# Side-chain substitutions in a minibinder against a family I36 peptidase inhibitor

The target was a family I36 peptidase inhibitor from Nonomuraea: MKRMLISTSVAITAAAVALFSTSLPAAAKASSWNECGYRNVCTYYSANGGGRPARKSEGNLGRHSGVRSIFNNGSPGGWDHIKLTYEYRAGGEVHRAVRCIHQGEKKNIVVPGGGPVEVISAIWVSPWTAPCNG

The starting design was a 92-residue minibinder: NSEAQVKRLEKLIEKLKATRGSPNAKLTAKYGDYTIILKNNADDPSQAPFTVVVKDGKSSYVYPGDSDAELLSSLLSVEEKFGVKLDASDFQ

Predicted complex (target, then binder):
């Protein structure tokens, strides 16, 4: 009783139904945060978790460049937050930033000028470890 | 984190939030060799709503945050890492 696809094939109507294919939300399936399995932290080269992950791990992540977004798909409990350290250049200076990525959080990493960042590390920490302790 | 520490930092957060709409929506203070800048970017969607910046002459350390709770966490992190006690009366 899923209406979609009755073989849609199967037929219909009237309204003719070349309906089958155009009603599928292919864009929704491909849109974001893919391939970040449960218990992983994942970084992405695109905003909004687009494309495949740049890196993914059940452990910590090390240094890598080109990152625009991050997903903490960690299991709740214990050390389930991420202390994210990253760098970017703005105004002729290198800036070192630190922020918390909370359990379950999907986040674009926004910096002046809108470019990607170099992730220095993403380290699993408790909710009581700075900068997650607010 | 003590209740007193949190209340002190919440006063600073309220002071920063009150800068919204001003031409210079930021607060600055000096603590020893550190210059600490709190920015209210609520009217600029291209940045995180709040940023805390610590400068020690050449290096820039940044703590972005999207909410009052994250701003509090950033201020706690700054106090811990740089050994400072941030007070609203020090910021202008």
């Amino acid at each position: 009783m899923k209406r979609m696809l009755i073989s849609t094939s199967v037929a219909i109507t009237a309204a003719a139904v070349a309906l089958f294919s155009t009603s599928l939300p292919a864009a929704a399936k491909a849109s974001s945060w893919n391939e970040c399995g449960y218990r992983n932290v994942c970084t992405y080269y695109s905003a909004n978790g687009g494309g495949r992950p740049a890196r993914k791990s059940e452990g910590n992540l090390g240094r890598h460049s080109g990152v625009r977004s991050i997903f903490n798909n960690g299991s709740p409990g214990g050390w389930d937050h991420i202390k994210l350290t990253y760098e970017y250049r703005a105004g002729g200076e290198v800036h070192r930033a630190v922020r918390c990525i909370h359990q379950g959080e999907k986040k674009n990493i926004v910096v002046p000028g809108g470019g990607p960042v170099e992730v220095i590390s993403a380290i699993w920490v408790s909710p009581w470890t700075a900068p997650c302790n607010g | 984190n003590s209740e007193a520490q949190v209340k002190r930092l919440e006063k600073l957060i309220e002071k920063l939030k009150a800068t919204r709409g001003s031409p210079n929506a930021k607060l600055t203070a000096k603590y020893g060799d550190y210059t600490i800048i709190l920015k209210n970017n609520a009217d600029d969607p291209s940045q995180a709503p709040f940023t805390v910046v610590v400068k020690d002459g050449k290096s820039s350390y940044v703590y972005p945050g999207d909410s009052d709770a994250e701003l509090l966490s950033s201020l706690l992190s700054v106090e811990e890492k740089f050994g400072v006690k941030l007070d609203a009366s020090d910021f202008q």

The binder's fourth strand paired with a target strand, forming backbone hydrogen bonds to target Arg96 and Val98. Binder Asp66 and Glu70 made salt bridges with target Arg99, and the binder's second helix reached the target loops bearing His102 and Gly134.

All complexes described here were modeled, and the binding outcomes were predicted from them rather than measured. Each candidate was made by substitution in the template, the best binder up to that point.

## The fourth strand and its surroundings

The first candidate changed valine 62 to histidine. Val62 packed against target His95 and Ala97 while its backbone paired with target Arg96 and Val98. Predicted binding went down sharply. No reliable complex emerged, suggesting that a bulky, polar ring suited this site less than a compact hydrophobic group.

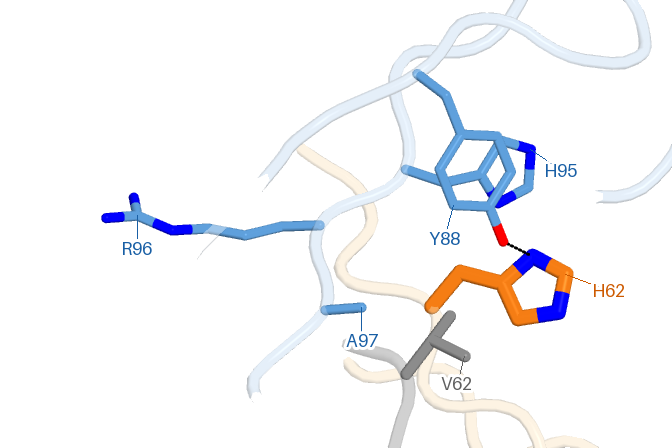
Valine 62 to histidine, with the old side chain gray, the new one orange, and target Tyr88, His95, Arg96 and Ala97 blue. These views use one predicted model apiece and draw its polar contacts as dashes; some don't hold up in repeat predictions, and the text doesn't count them.

The next candidate combined valine 62 to histidine with serine 60 to leucine. Ser60 lay against target His95 and hydrogen-bonded to it. The modeled hold on the target loosened greatly. In a shifted pose, Leu60 rested on target Glu93 and His95, and His62 hydrogen-bonded to that histidine. Binder Asp66 lost its salt bridge to target Lys107, so the new contacts may have come at a cost elsewhere.

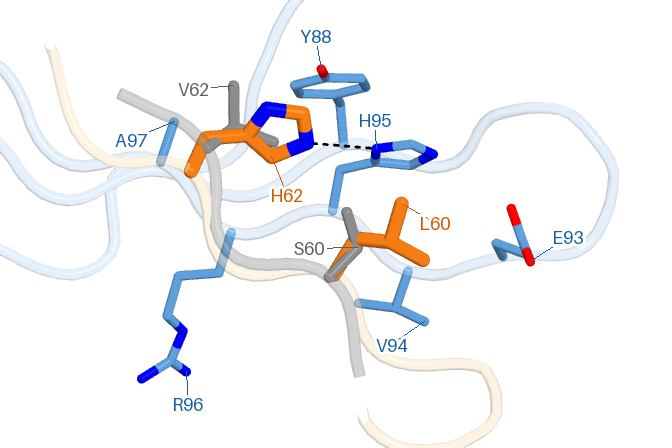
Serine 60 to leucine and valine 62 to histidine, beside target Glu93, His95 and Ala97.

Serine 59 to threonine came together with proline 64 to leucine. Ser59, in a loop, had no lasting target contact, while Pro64 leaned on target Arg99. Against the template, the prediction was better, and this candidate became the template.

Leu64 packed against target Tyr86 and Arg99 and formed a backbone hydrogen bond with target Val98, whereas Thr59 only grazed target Glu93 and Val94. Binder Ser60 exchanged its hydrogen bond to target His95 for bonds to target Glu93 and Val94, and binder Ala69 gained one to target Asn133. Salt bridges from binder Asp66 to target Lys107 and binder Glu70 to target Arg99 were lost. Proline lacks an amide hydrogen, so replacing it plausibly extended the strand pairing, although neither substitution was tested alone.

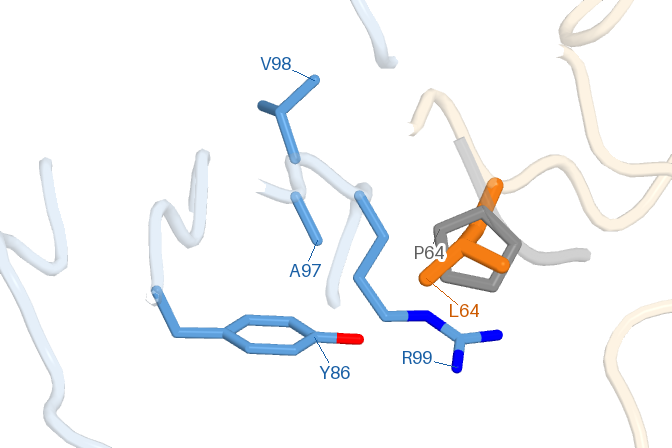
Proline 64 to leucine, beside target Tyr86, Val98 and Arg99.

The new template received serine 60 to leucine and valine 62 to histidine. Here Ser60 hydrogen-bonded to target Glu93, and Val62 sat against target Ala97. The pair was predicted to reduce affinity severely. No dependable pose was found, and either substitution could have contributed.

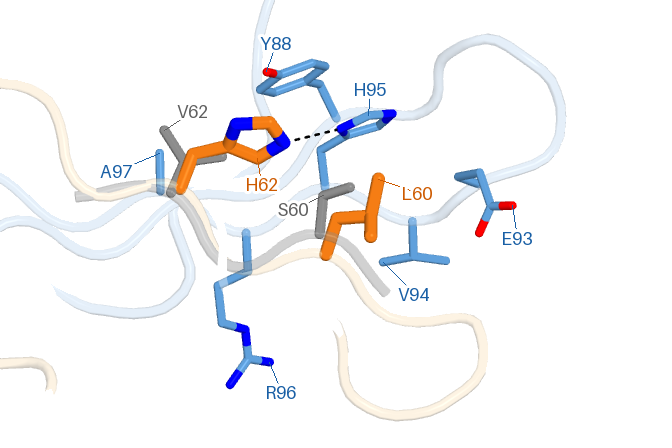
Serine 60 to leucine and valine 62 to histidine, along target Glu93 to Ala97.

Valine 62 to histidine was then made alone, replacing the side chain that met target Ala97. Computed binding fell steeply, with no well-defined complex. The extended strand pairing apparently could not compensate for histidine here.

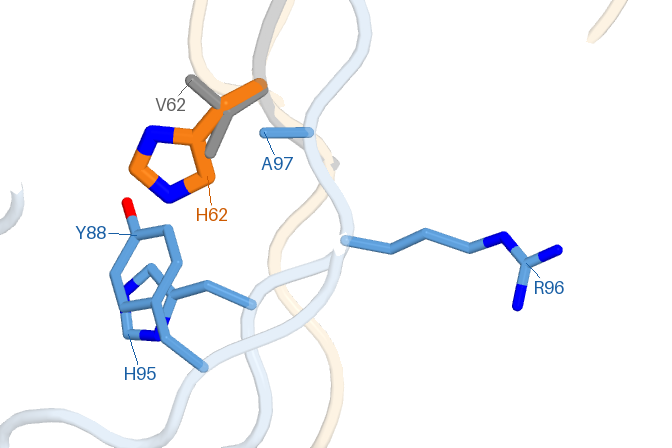
Valine 62 to histidine, overlaid on the template's pose near target His95 and Ala97.

Another candidate joined phenylalanine 50 to tyrosine with valine 62 to histidine. Unlike Val62, Phe50 in the third strand had no steady partner on the target. The predicted hold became far looser. The binder could not be placed reliably, so the added hydroxyl offered no evident rescue.

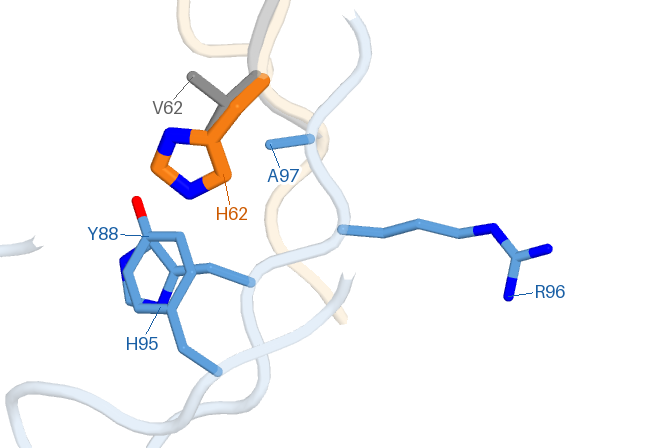
Valine 62 to histidine, overlaid on the template's pose near target Tyr88 and Ala97.

Leucine 16 to phenylalanine was likewise paired with valine 62 to histidine. Leu16, in the first helix, made no persistent target contact. Relative to the template, the prediction was far worse. The pose was uncertain, and His62 was the likelier cause, given its effect alone.

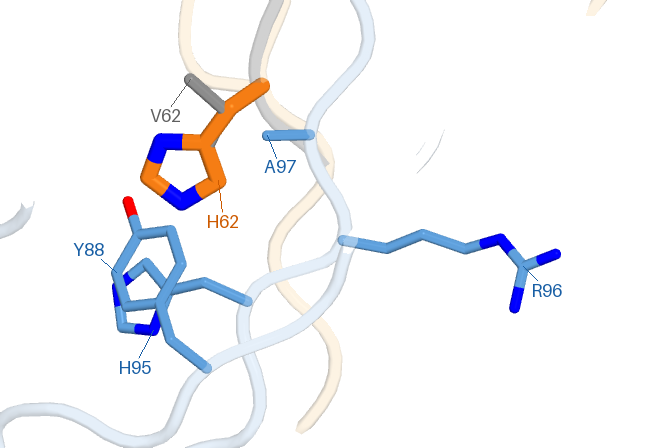
Valine 62 to histidine, overlaid on the template's pose along target His95 to Ala97.

## The second helix and the paired strand

Serine 60 to glycine was combined with glutamate 70 to glutamine. Ser60 contacted target Glu93 and His95, and Glu70, in the second helix, hydrogen-bonded to target His102. Compared with the template, this candidate was predicted to lose much of its affinity, and it had no settled pose. Glycine may have made the strand too flexible, and glutamine removed a charge, but the effects could not be separated.

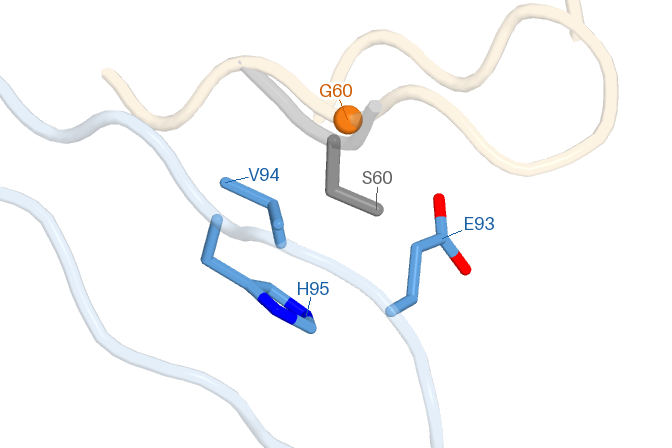
Serine 60 to glycine, overlaid on the template's pose near target Glu93, Val94 and His95.

Glutamate 70 to tryptophan replaced the partner of target His102 on its own. Predicted binding dropped sharply. Without a trustworthy complex the reason remained uncertain, but a large aromatic ring probably fitted poorly where a carboxylate had accepted a hydrogen bond.

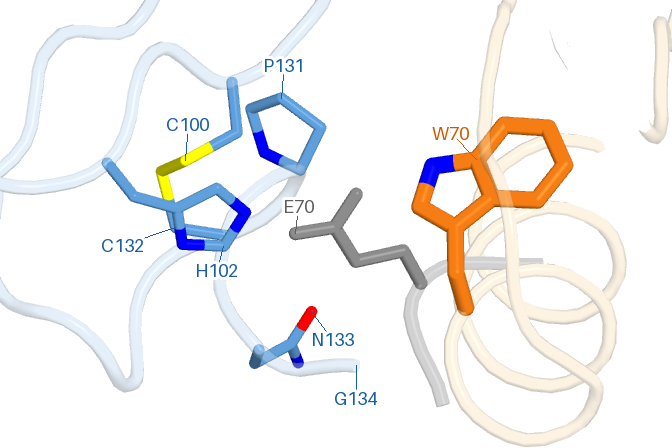
Glutamate 70 to tryptophan, beside target His102, Cys132 and Asn133.

Lysine 58 to arginine came with leucine 64 to histidine. Lys58 brushed target Glu93 and Val94, and Leu64 lay against target Tyr86 and Arg99. The modeled hold loosened. Arg58 remained peripheral, while His64 kept the backbone pairing and the contact with target Arg99 but hydrogen-bonded to target Tyr86 instead of packing against it. That tyrosine may have favored a nonpolar neighbor, though Arg58 could also have mattered.

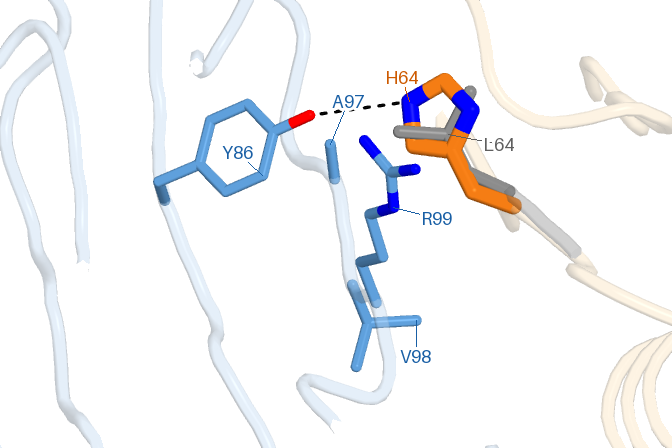
Leucine 64 to histidine, beside target Tyr86, Val98 and Arg99.

Leucine 64 to valine shortened the side chain touching target Tyr86, and was combined with serine 73 to tyrosine, at a helix position that skimmed target Ala130 to Asn133. Set against the template, the prediction was worse. Tyr73 packed against target Ala130, Cys132 and Asn133, but Val64 no longer reached target Tyr86, and binder Ala69 lost its bond to target Asn133. The added loop contacts may not have repaid those losses.

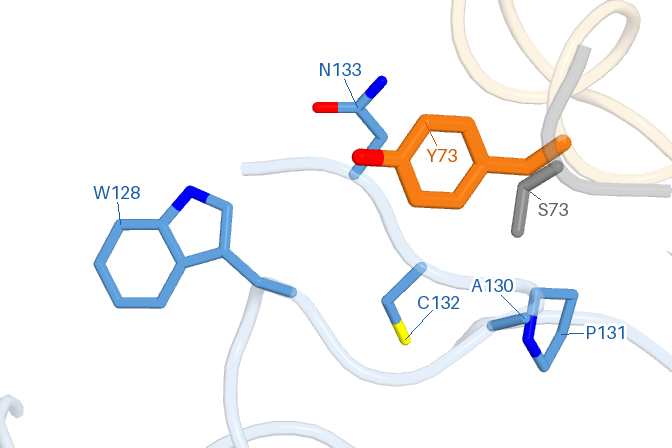
Serine 73 to tyrosine, beside target Ala130, Cys132 and Asn133.

Serine 60 to leucine, made alone, removed the hydroxyl that bonded to target Glu93. It was predicted to reduce affinity greatly relative to the template. No reliable pose resulted, consistent with a preference for a small polar group beside that carboxylate.

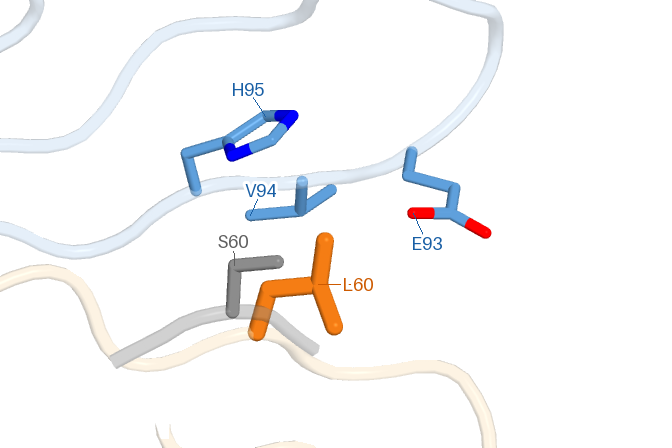
Serine 60 to leucine, beside target Glu93, Val94 and His95.

Serine 60 to proline and leucine 64 to glutamate altered both ends of the paired segment, where Ser60 bonded to the backbone of target Val94 and Arg96, and Leu64 to that of target Val98. Computed binding went far down, leaving no clear complex. Proline could have interrupted the pairing, and glutamate put a charge in place of nonpolar packing, but their shares were unknown.

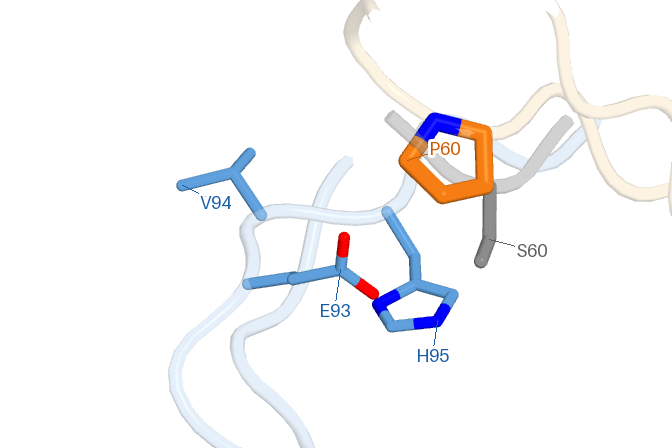
Serine 60 to proline, beside target Glu93, Val94 and His95.

Alanine 69 to glycine removed a methyl group from the second helix. Ala69 had rested on target Asn133 and hydrogen-bonded to it through the backbone. The predicted hold tightened, and this candidate became the template. Gly69 made only glancing contact with target Gly134, so the contacts did not explain the gain.

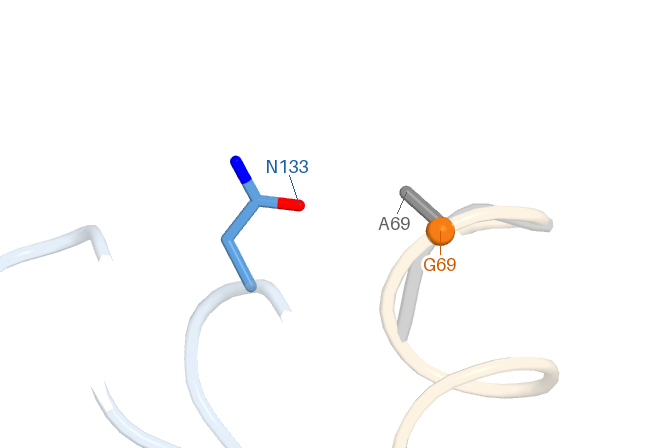
Alanine 69 to glycine, beside target Asn133.

## The fourth strand and the binder's loops

Aspartate 56 to glutamate accompanied serine 60 to leucine. Asp56, in a loop, had no regular target contact, and Ser60 still hydrogen-bonded to target Glu93. Against the new template, the prediction was worse. Glu56 found no steady partner, while Leu60 kept the backbone pairing and lay against target Glu93 and His95. Although binder Lys58 gained a backbone bond to target Val94, losing the bonds to target Glu93 probably mattered more.

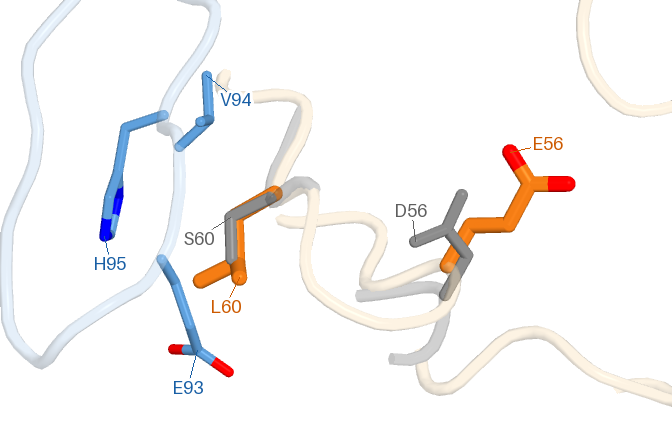
Serine 60 to leucine and aspartate 56 to glutamate, with target Glu93, Val94 and His95.

Serine 60 to leucine and valine 62 to histidine were applied to this template, replacing the partners of target Glu93 and Ala97. Together they were predicted to reduce affinity greatly. The strands stayed paired, Leu60 met target Glu93 and His95, and His62 hydrogen-bonded to that histidine while touching target Ala97. The larger side chains could thus be placed, but apparently fitted less well.

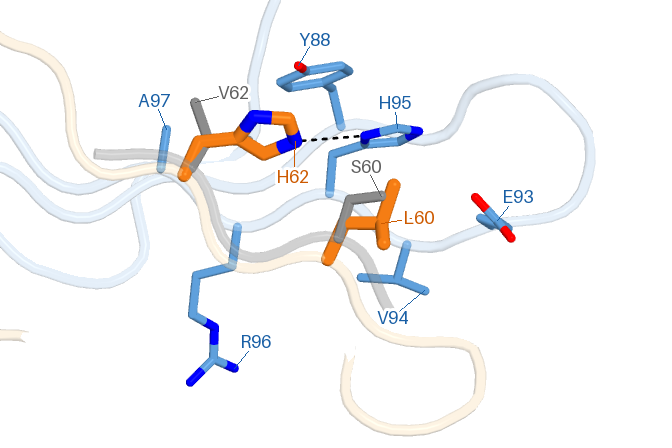
Serine 60 to leucine and valine 62 to histidine, with target Glu93, His95 and Ala97.

Asparagine 24 to aspartate was combined with valine 62 to histidine. Asn24 occupied a loop with no sustained target contact, while Val62 faced target Ala97. Expected binding fell sharply. No convincing pose appeared, suggesting that the added charge did not offset the histidine.

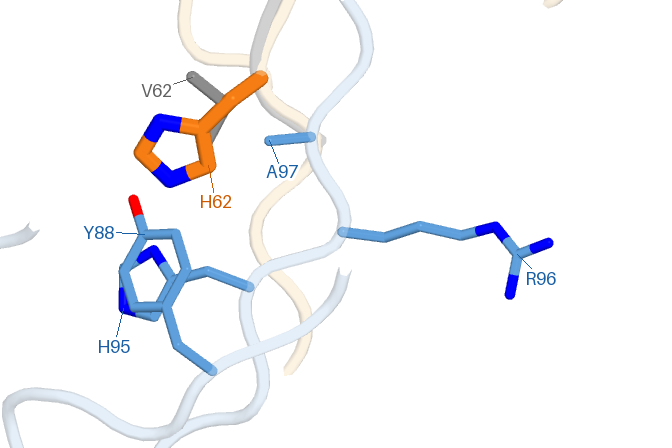
Valine 62 to histidine, overlaid on the template's pose near target Arg96 and Ala97.

Valine 62 to histidine was also made alone in this template, at the same contact with target Ala97. The modeled hold loosened greatly, and the complex was poorly defined. As in the earlier templates, the site seemed to favor valine's compact, strand-forming side chain.

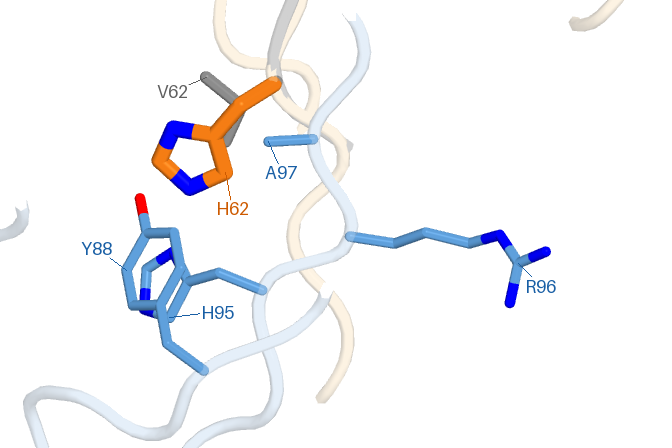
Valine 62 to histidine, overlaid on the template's pose near target Tyr88 and His95.

## The whole interface

The best design carried serine 59 to threonine, proline 64 to leucine and alanine 69 to glycine. It was predicted to bind better than the starting design, and its interface was modeled with confidence.

Its sequence was: NSEAQVKRLEKLIEKLKATRGSPNAKLTAKYGDYTIILKNNADDPSQAPFTVVVKDGKTSYVYLGDSDGELLSSLLSVEEKFGVKLDASDFQ

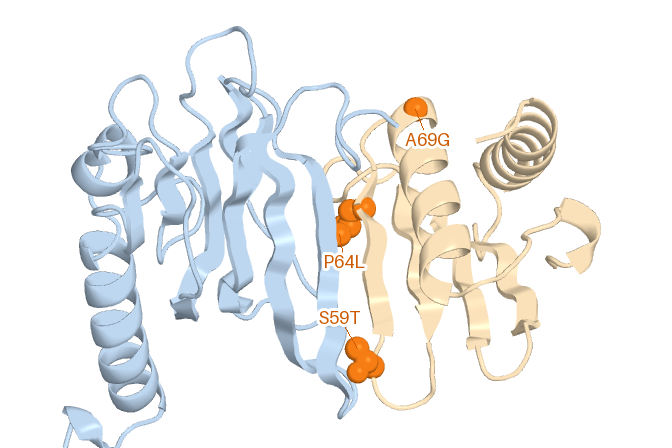
The final complex, with the target pale blue, the binder pale orange, and side chains that differ from the start as orange spheres.

The predictions favored a binder strand whose positions 60, 62 and 64 paired with the backbone of target Val94, Arg96 and Val98. Position 60 was best served by small, polar serine beside target Glu93, and position 62 by compact valine against target Ala97. At position 64, leucine supplied an amide hydrogen and packing against target Arg99, although it was never varied alone. Between them, binder Tyr61 and Tyr63 lay against target Arg96 and Val98.

Beyond the strand, the favored design kept acidic residues at 66, for a salt bridge to target Arg99, and at 70, for a hydrogen bond to target His102, with glycine at 69. The predictions argued most clearly against histidine at 62, leucine at 60 and tryptophan at 70. On the weaker evidence of paired substitutions, they also disfavored glycine or proline at 60, histidine, valine or glutamate at 64, glutamine at 70 and tyrosine at 73.